# Matching a nanobody to a surface that is part greasy, part basic

The epsilon chain of a bacterial ATP synthase, from the phylum Bacillota, is a small subunit of the enzyme's rotating central stalk. The site considered here sets a binder two chemical problems at once. One part is a strand surface rich in nonpolar side chains, which rewards close, water-excluding contact. Beside it lie helices and a strand end that carry several arginines, whose positive charges invite acids but whose long chains can also be covered by nonpolar groups. A nanobody has to serve both with three short loops. No binding was measured: the structures and the effects described below all come from a structure prediction model.

Target, ATP synthase epsilon chain: MENKIHLQITTAGGTVCDEMANYVAVPLTDGEAGILANHANMIGALNEGVVRYKIDDEMHFAAVSGGVMSVADNELIILARSAERAENIDLARAQASAARAKERIATKADNLDLKRAELSLHRALAREKAYTMLHKN

Starting nanobody: QVQLQESGGGLVQAGGSLRLSCAASGSVSYRSIMGWYRQAPGKQRELVAVIQGDITLYADSVKGRFTISRDNAKNTVYLQMDSLRPEDTAVYYCNAEADDDDYGDYWGQGTQVTVSS

A model of the two together, with the target as the first chain:
Amino acid sequence: MENKIHLQITTAGGTVCDEMANYVAVPLTDGEAGILANHANMIGALNEGVVRYKIDDEMHFAAVSGGVMSVADNELIILARSAERAENIDLARAQASAARAKERIATKADNLDLKRAELSLHRALAREKAYTMLHKN
Amino acid sequence: QVQLQESGGGLVQAGGSLRLSCAASGSVSYRSIMGWYRQAPGKQRELVAVIQGDITLYADSVKGRFTISRDNAKNTVYLQMDSLRPEDTAVYYCNAEADDDDYGDYWGQGTQVTVSS
Repeated sequence: MENKIHLQITTAGGTVCDEMANYVAVPLTDGEAGILANHANMIGALNEGVVRYKIDDEMHFAAVSGGVMSVADNELIILARSAERAENIDLARAQASAARAKERIATKADNLDLKRAELSLHRALAREKAYTMLHKN
Repeated sequence: QVQLQESGGGLVQAGGSLRLSCAASGSVSYRSIMGWYRQAPGKQRELVAVIQGDITLYADSVKGRFTISRDNAKNTVYLQMDSLRPEDTAVYYCNAEADDDDYGDYWGQGTQVTVSS
């Protein structure tokens, strides 16, 4: 389709997203990247956050945590450690995960435990954010 | 916990080949994202190649010359580096992303690759 890029988001559990999108915003470790059709070749590490993608005049959202993205030959491939479409997110579960992570951080756990708690918090916040973005519209 | 041990680096003439190995211990599965990054002196660390299951991704600068592969029985990821160039000179780091609720990433100590002209 002219003016669209093929977006694939996959995890160990399988395909989360396989769509033709007009625009995709990807959270990378050094900032958000906006990807349109025929984008130059690129590879980057994902940040915890929300992939925003537009299909015809509708915005869609997926929470992602960990992994990499690659764009080449009008294909945008995201290999994520975890990913969920916003419509599949259980908000209460995400909120509970955030609360557990905040408690671990507040108890001043050792360095390794703190790193894991911070990553868990960022994953949970990304899920909350994706849910909120979907349900505001 | 995951520990990663790289090996296979060394000095090689331009146009030559090396094979890097990364042996993983601990809880790493076929579905874990594993890969190779490199860092040349004075430069930022850059992604070289990743593998998850059967899916492989490569940086443009190495596409067609480098091949990432995995031997799940040995819990080992390889980087076959062919047609080496002086600009491939760097410390190469193995990386693994943790699955499940054990969120984190793990890095090896790095192995030096030096390509002489």

In the starting design, CDR2 and its framework neighbors cover the target's strands: the binder's Leu47, Val50, Ile55 and Leu57 lie against target residues such as Ile43, Val68, Ile77 and Leu79. CDR3 is rich in aspartate and faces the target's Arg81, Arg116 and Arg123. Each mutant below is compared with the reference, meaning the best design so far, which at first is the starting design.

## CDR3 between the strand end and the helices

The first mutant carries E97L, near the start of CDR3. It is predicted to bind far more tightly than the reference. In the starting design, Glu97 touches the target's Gly66, hydrogen-bonds to the backbone of Gly67 and forms a salt bridge with Arg81. Leu97 gives up both polar links and rests against Gly67, while the backbone of the binder's Tyr103 gains a hydrogen bond to Arg81. A nonpolar side chain probably suits this spot better than a charged one. E97L is carried into the reference.

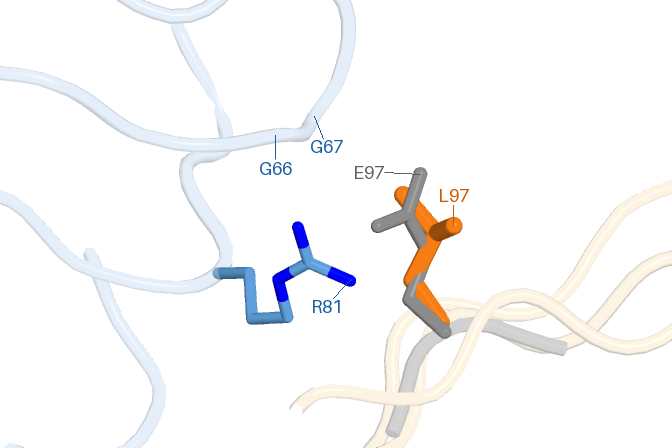
Close-up of E97L with the target's Gly66, Gly67 and Arg81; the old side chain is gray, the new one orange and the target's residues blue. Here and below, any dashes link polar atoms that lie close in one sampled model; the discussion ignores those that don't recur across predictions.

The next mutant tests D101V, in the middle of CDR3. The change is predicted to be neutral, and the reference stays as it is. Neither Asp101 nor Val101 holds a lasting contact with the target in these models, which fits the small effect. Elsewhere, the binder's Leu97 now also lies against Arg81.

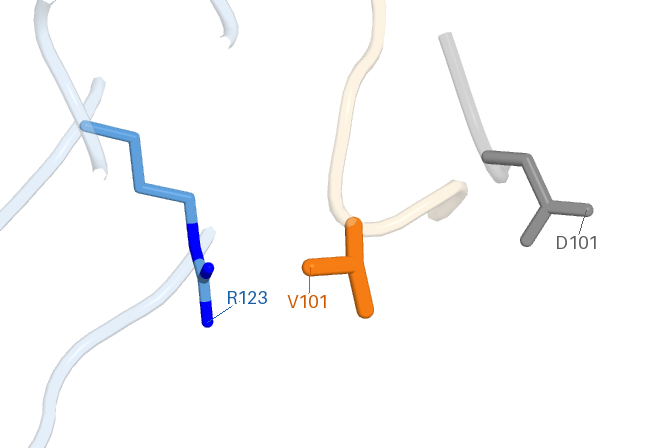
Close-up of D101V, with the old binder laid onto the new pose and the target's Arg123 drawn.

Y103D replaces an aromatic CDR3 side chain with a small acid. This mutant scores about level with the reference and is not kept. Tyr103 lies against the target's Arg81 and Arg123, and its backbone hydrogen-bonds to Arg81. Asp103 loses the contact with Arg123 but retains both links to Arg81. The backbone bond does not depend directly on the side chain, which may be why the swap costs little.

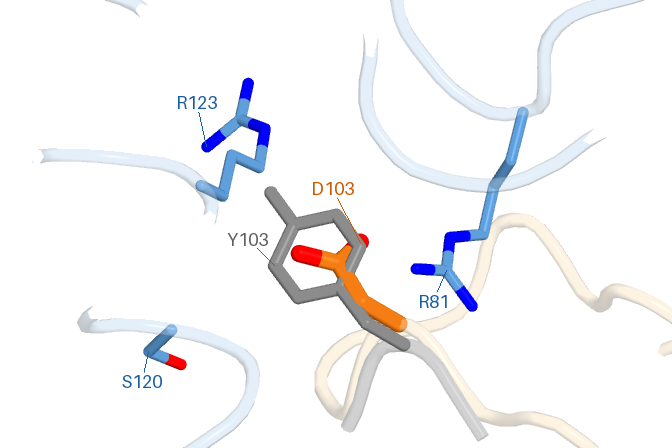
Close-up of Y103D with the target's Arg81, Ser120 and Arg123.

One position further on, the change is G104P. The mutant is predicted to bind better than the reference, and it becomes the new one. Gly104 offers only a backbone hydrogen bond to the target's Arg81. Pro104 loses that bond but sits against Leu112 and Leu119 on the target's helices, a plausible gain for a nonpolar ring. Around it, the binder's Leu47 reaches Gly44, and both Leu97 and Asp101 touch Arg81. In exchange, Leu57 loses Ile77, Leu97 loses Gly67 and Asp102 loses its packing against Arg116.

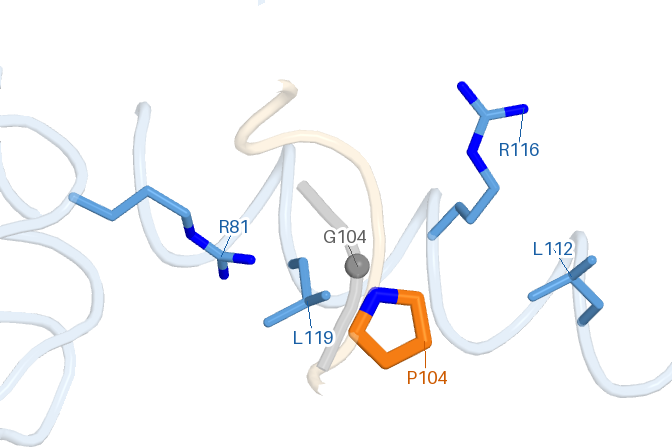
Close-up of G104P with the target's Arg81, Leu112, Arg116 and Leu119.

D105L, near the end of CDR3, puts a nonpolar side chain in place of an acid. It is predicted to be strongly deleterious, so the reference keeps Asp105. In the reference, Asp105 only grazes the target's Arg81; the model gives no reliable placement for Leu105. Removing a negative charge near a basic surface may contribute, but so slight a contact does not explain so large a drop.

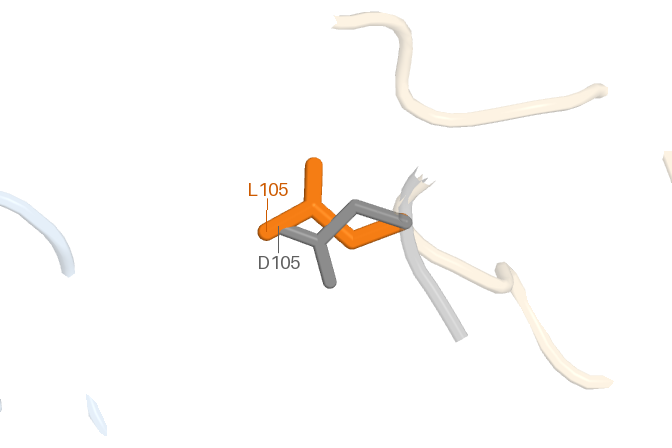
Close-up of D105L, with the mutant laid onto the earlier design's pose and no target residue close enough to be drawn.

At position 103 again, the change is now Y103E. The predicted effect is neutral, and the reference is unchanged. Both side chains lie against the target's Arg116, and both residues keep the backbone hydrogen bond to Arg81. Glu103 adds a salt bridge with Arg116, as its charge allows, while the neighboring Asp102 loses its backbone hydrogen bond to that same arginine. The gain and the loss may roughly cancel.

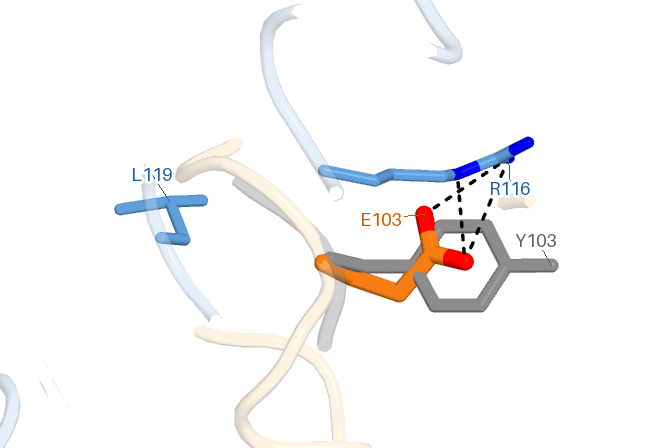
Close-up of Y103E with the target's Arg116 and Leu119.

D102Y places a large aromatic ring at the center of the CDR3 contacts. This mutant is a poorer predicted binder than the reference and is dropped. Asp102 hydrogen-bonds to the target's Arg116 through its backbone, hydrogen-bonds to Ser120 and pairs its charge with Arg123. Tyr102 keeps only a packing contact with Ser120. Its bulk is a likely problem where a small side chain had fitted. The binder's Leu47 also loses Gly44, although Leu57 regains Ile77 and Asp105 forms a salt bridge with Arg81.

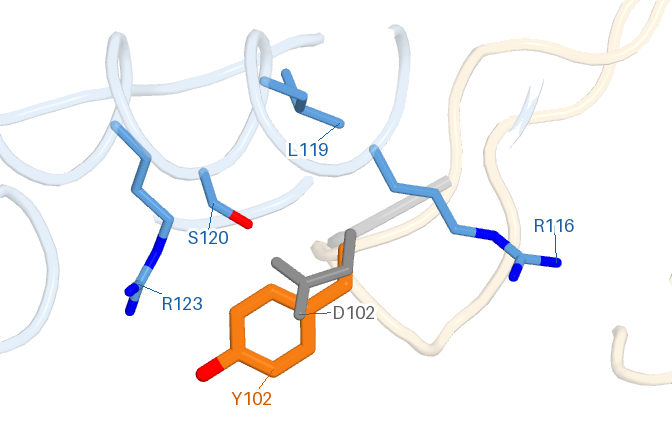
Close-up of D102Y with the target's Arg116, Leu119, Ser120 and Arg123.

## CDR2 over the strands, and the acids of CDR3

L57H moves attention to CDR2, where the binder meets the target's strands. The mutant is predicted to bind much more weakly than the reference. Leu57 rests against the target's Ser70 and Leu79, whereas His57 has no position the model can settle on. A more polar ring is probably a poor match for this largely nonpolar surface. Leu57 stays.

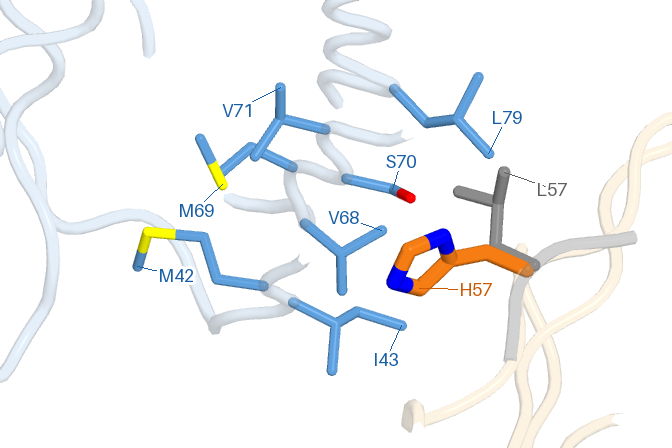
Close-up of L57H, with the mutant laid onto the earlier design's pose and the target's Met42, Ile43, Val68, Met69, Ser70, Val71 and Leu79 drawn.

D99G removes an acidic side chain from CDR3. It scores below the reference and is not carried forward. Asp99 makes only marginal contact with the target's Arg81, and Gly99 makes none that lasts, so the local contacts explain little. Other parts of the binder shift: Leu47 loses Gly44, Asp101 loses Arg81, and Asp102 loses its backbone hydrogen bond to Arg116, while Asp105 gains a salt bridge with Arg81.

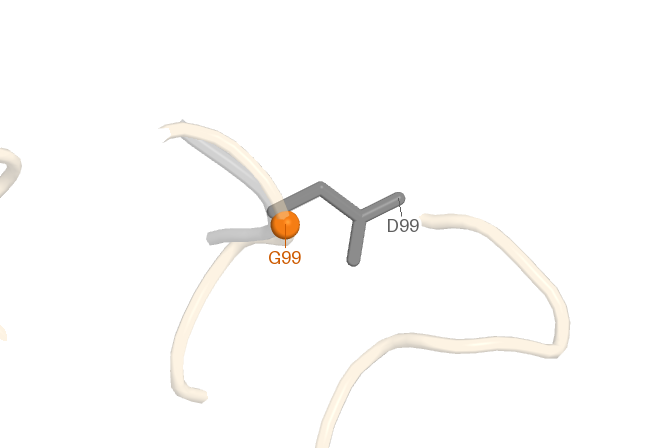
Close-up of D99G, where no target residue is close enough to be drawn.

The next mutant combines L57I in CDR2 with Y103E in CDR3. Together they are predicted to be strongly deleterious, and neither is kept. Y103E alone is neutral against this same reference, so suspicion falls on L57I, or on the pairing. Yet Ile57 touches the target's Ser70 and Leu79, as Leu57 does, and adds Ile43. Glu103 keeps its backbone bond to Arg81 and its salt bridge with Arg116. The binder's Gln52 even gains a hydrogen bond to Thr10 and contact with Leu79, and Asp105 pairs with Arg81; the losses are Leu47 against Gly44 and the backbone bond from Asp102 to Arg116. These contacts do not account for the size of the drop.

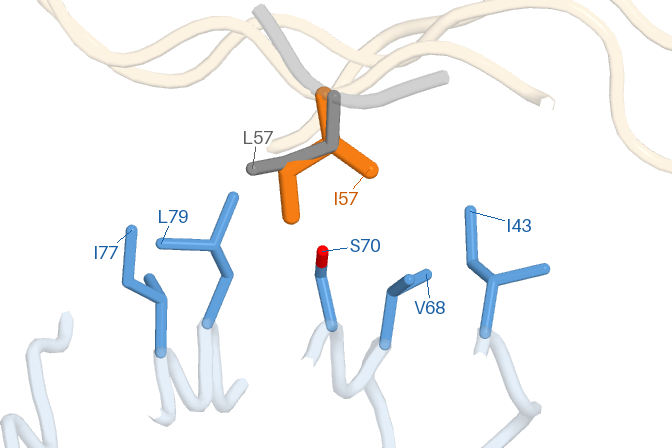
Close-up of L57I with the target's Ile43, Val68, Ser70, Ile77 and Leu79.

L57F and A59F arrive together, putting two aromatic rings into CDR2. This mutant scores far below the reference, which is retained. Phe57 spreads over the target's Val68, Met69, Ser70, Ile77 and Leu79, more than Leu57 reaches, and Phe59 lies against Ile43, which Ala59 scarcely meets. Meanwhile, in CDR3, Asp101 loses its contact with Arg81 and Tyr103 its backbone hydrogen bond there, though Asp105 gains a salt bridge with Arg81. The added bulk may disturb the fit, but the two changes cannot be separated.

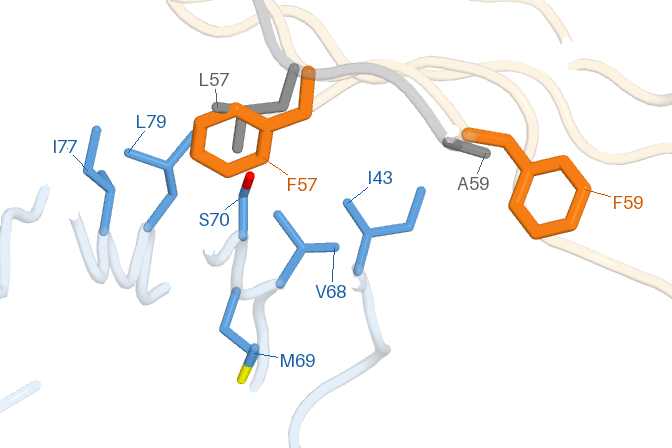
Close-up of L57F and A59F with the target's Ile43, Val68, Met69, Ser70, Ile77 and Leu79.

R31P in CDR1 is paired with L57Y in CDR2. The pair is predicted to bind much worse than the reference and goes no further. Arg31 lies against the target's Ala12, and Leu57 against Ser70 and Leu79; neither replacement is placed reliably by the model. Nothing here shows which change does the harm, although position 57 is again involved.

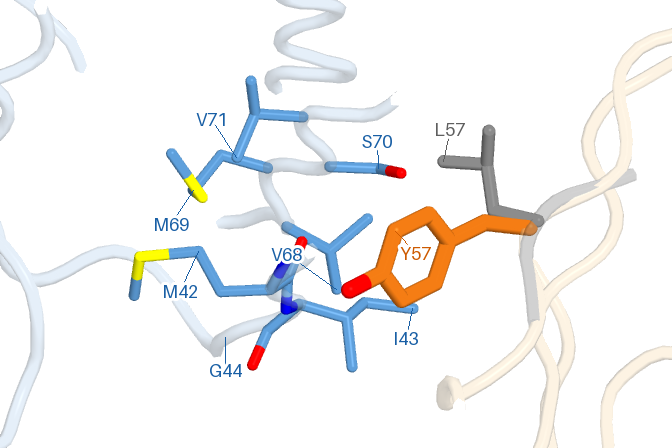
Close-up of L57Y, with the mutant laid onto the earlier design's pose and the target's Met42, Ile43, Gly44, Val68, Met69, Ser70 and Val71 drawn.

## The rim of CDR1 and CDR2, and the length of CDR3

R31Q and I55T alter CDR1 and CDR2 in one mutant. Their joint effect is predicted to be neutral, and the reference remains unchanged. Gln31 still lies against the target's Ala12, as Arg31 does, and Thr55 still meets Leu79, as Ile55 does. The preserved contacts fit the result, though small opposing effects could be hidden in the pair.

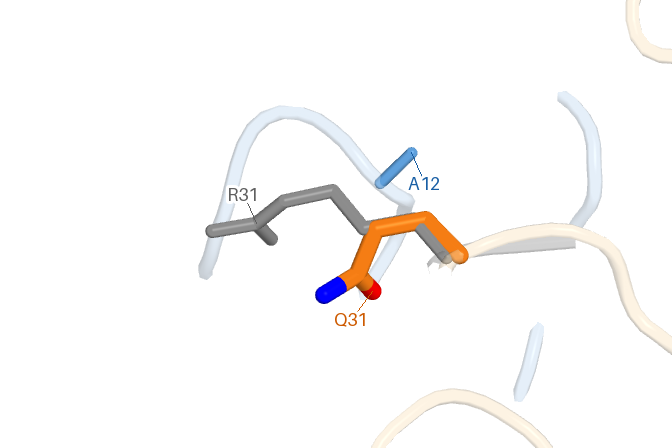
Close-up of R31Q with the target's Ala12.

L97G strips the side chain from the position altered first. The mutant is a far poorer predicted binder than the reference, so Leu97 stays. Leu97 covers the target's Gly66 and Arg81; Gly97 hardly reaches Arg81, most likely because it has no side chain to offer. Asp101 also loses its contacts with Arg81 and Ser82, and Leu47 loses Gly44. New links do form, from Leu57 to Ile77, from the backbone of Asp100 to Arg81 and from Asp105 to Arg81 as a salt bridge, but they do not rescue the prediction.

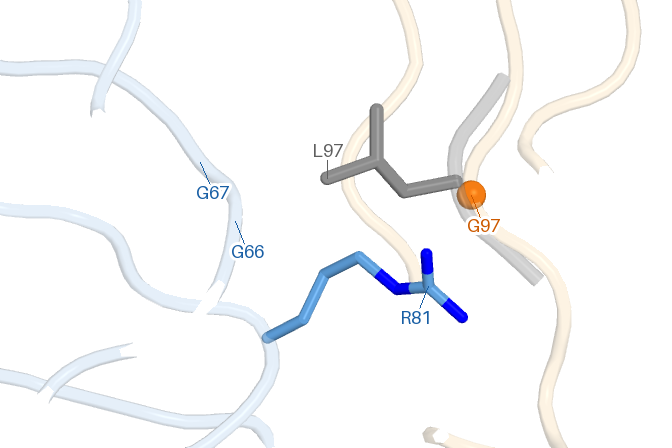
Close-up of L97G with the target's Gly66, Gly67 and Arg81.

Q52M in CDR2 is tried together with D101V in CDR3. This mutant is predicted to bind more tightly than the reference, and both changes are carried forward. Gln52 only skims the target's strands, while Met52 rests firmly against Thr10, Thr11 and Leu79, as a longer nonpolar side chain might. Asp101 gives up a hydrogen bond to Ser82 and both a salt bridge and a backbone hydrogen bond to Arg123; Val101 still covers Arg81, Ser82 and Arg123. The binder's Leu57 regains Ile77, and the backbone of Ala98 bonds to Arg81. D101V is neutral alone in an earlier reference, which hints at Q52M as the source of the gain without proving it.

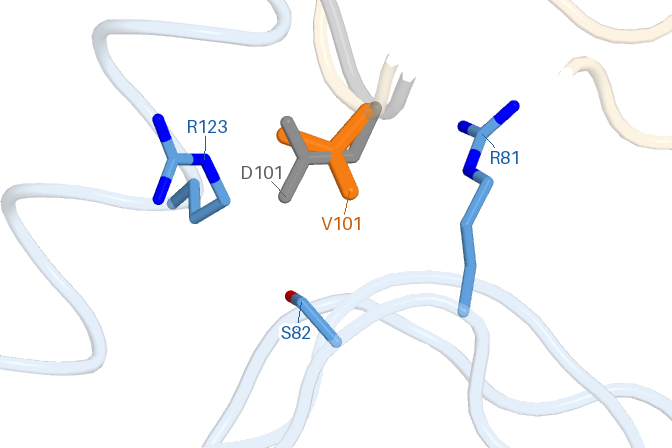
Close-up of D101V with the target's Arg81, Ser82 and Arg123.

D102T returns to the center of CDR3 with a small, uncharged, polar side chain. It is predicted to make next to no difference, and Asp102 is retained. Asp102 contacts the target's Ser120, pairs with Arg123 and hydrogen-bonds to Arg116 through its backbone. Thr102 loses the first two but keeps the backbone bond and adds another hydrogen bond to Arg116. That polar hold may offset the lost charge, even though Asp100 loses its salt bridge with Arg116 and Pro104 its contact with Leu119.

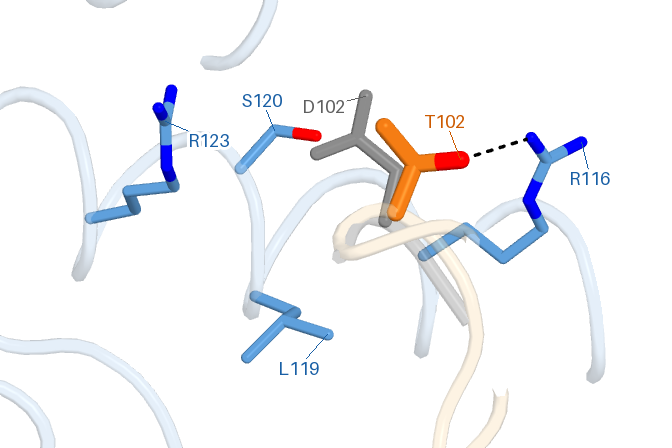
Close-up of D102T with the target's Arg116, Leu119, Ser120 and Arg123.

Y103D is tested once more, now in the improved reference. Its predicted effect is again neutral, and Tyr103 stays. Tyr103 lies against the target's Leu112 and Arg116; Asp103 replaces this with a salt bridge to Arg116, and the backbone bond to Arg81 survives. Asp102 loses its hydrogen bonds to Arg116 and Ser120. Charge pairing probably makes up for the missing aromatic contact.

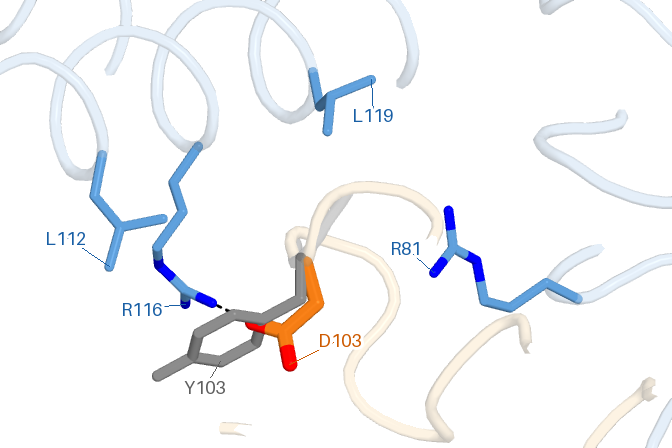
Close-up of Y103D with the target's Arg81, Leu112, Arg116 and Leu119.

A98S adds a small hydroxyl group near the start of CDR3. The mutant is predicted to bind about as well as the reference, which is left as it is. The backbone of Ala98 hydrogen-bonds to the target's Arg81, whereas Ser98 has only a faint contact there. Pro104 gains contact with Lys115, which may compensate.

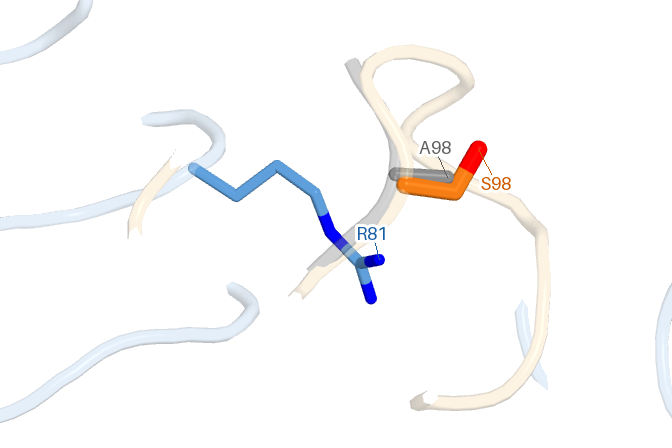
Close-up of A98S with the target's Arg81.

The best design overall therefore carries E97L, G104P, Q52M and D101V, and is predicted to bind far more tightly than the starting nanobody.

Final design: QVQLQESGGGLVQAGGSLRLSCAASGSVSYRSIMGWYRQAPGKQRELVAVIMGDITLYADSVKGRFTISRDNAKNTVYLQMDSLRPEDTAVYYCNALADDVDYPDYWGQGTQVTVSS

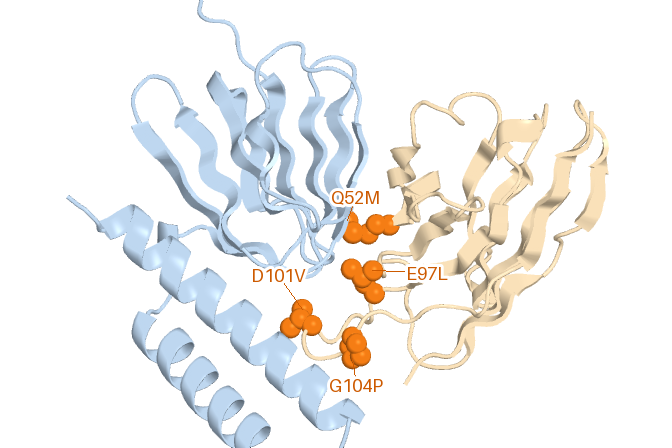
The whole final complex, with the target pale blue, the binder pale orange and the side chains that differ from the start shown as orange spheres.

## What this site wants from a binder

The predictions favor a nonpolar core with selected polar contacts around it. At binder position 97, beside the target's Gly66 and Arg81, they favor leucine over both glutamate and glycine: an arginine nearby does not guarantee that an acid is the best partner. At 104, proline is preferred to glycine and meets Leu112 and Leu119. At 52, methionine over Thr10, Thr11 and Leu79 looks favorable, though its gain is shared with D101V.

Position 57 calls for leucine. Histidine alone is strongly unfavorable, and isoleucine, phenylalanine and tyrosine all appear in mutants with large predicted losses, each alongside another change. Extra contacts there are no promise of a better design.

Among the acids, Asp105 and Asp99 are best left alone, although their direct contacts do not say why. Position 102 accepts aspartate or threonine, both small and polar, but not bulky tyrosine. Position 103 tolerates tyrosine, aspartate or glutamate, each keeping a backbone bond to Arg81, and 98 accepts alanine or serine. Valine at 101 is neutral when tested alone. At the rim, glutamine at 31 and threonine at 55 are tolerated together, while proline at 31 remains unresolved because it was only tried with a change at 57. The binder's Ile33, Leu47, Val50 and Asp60 hold contacts throughout the final interface but are never varied, so their importance is an expectation, not a tested result.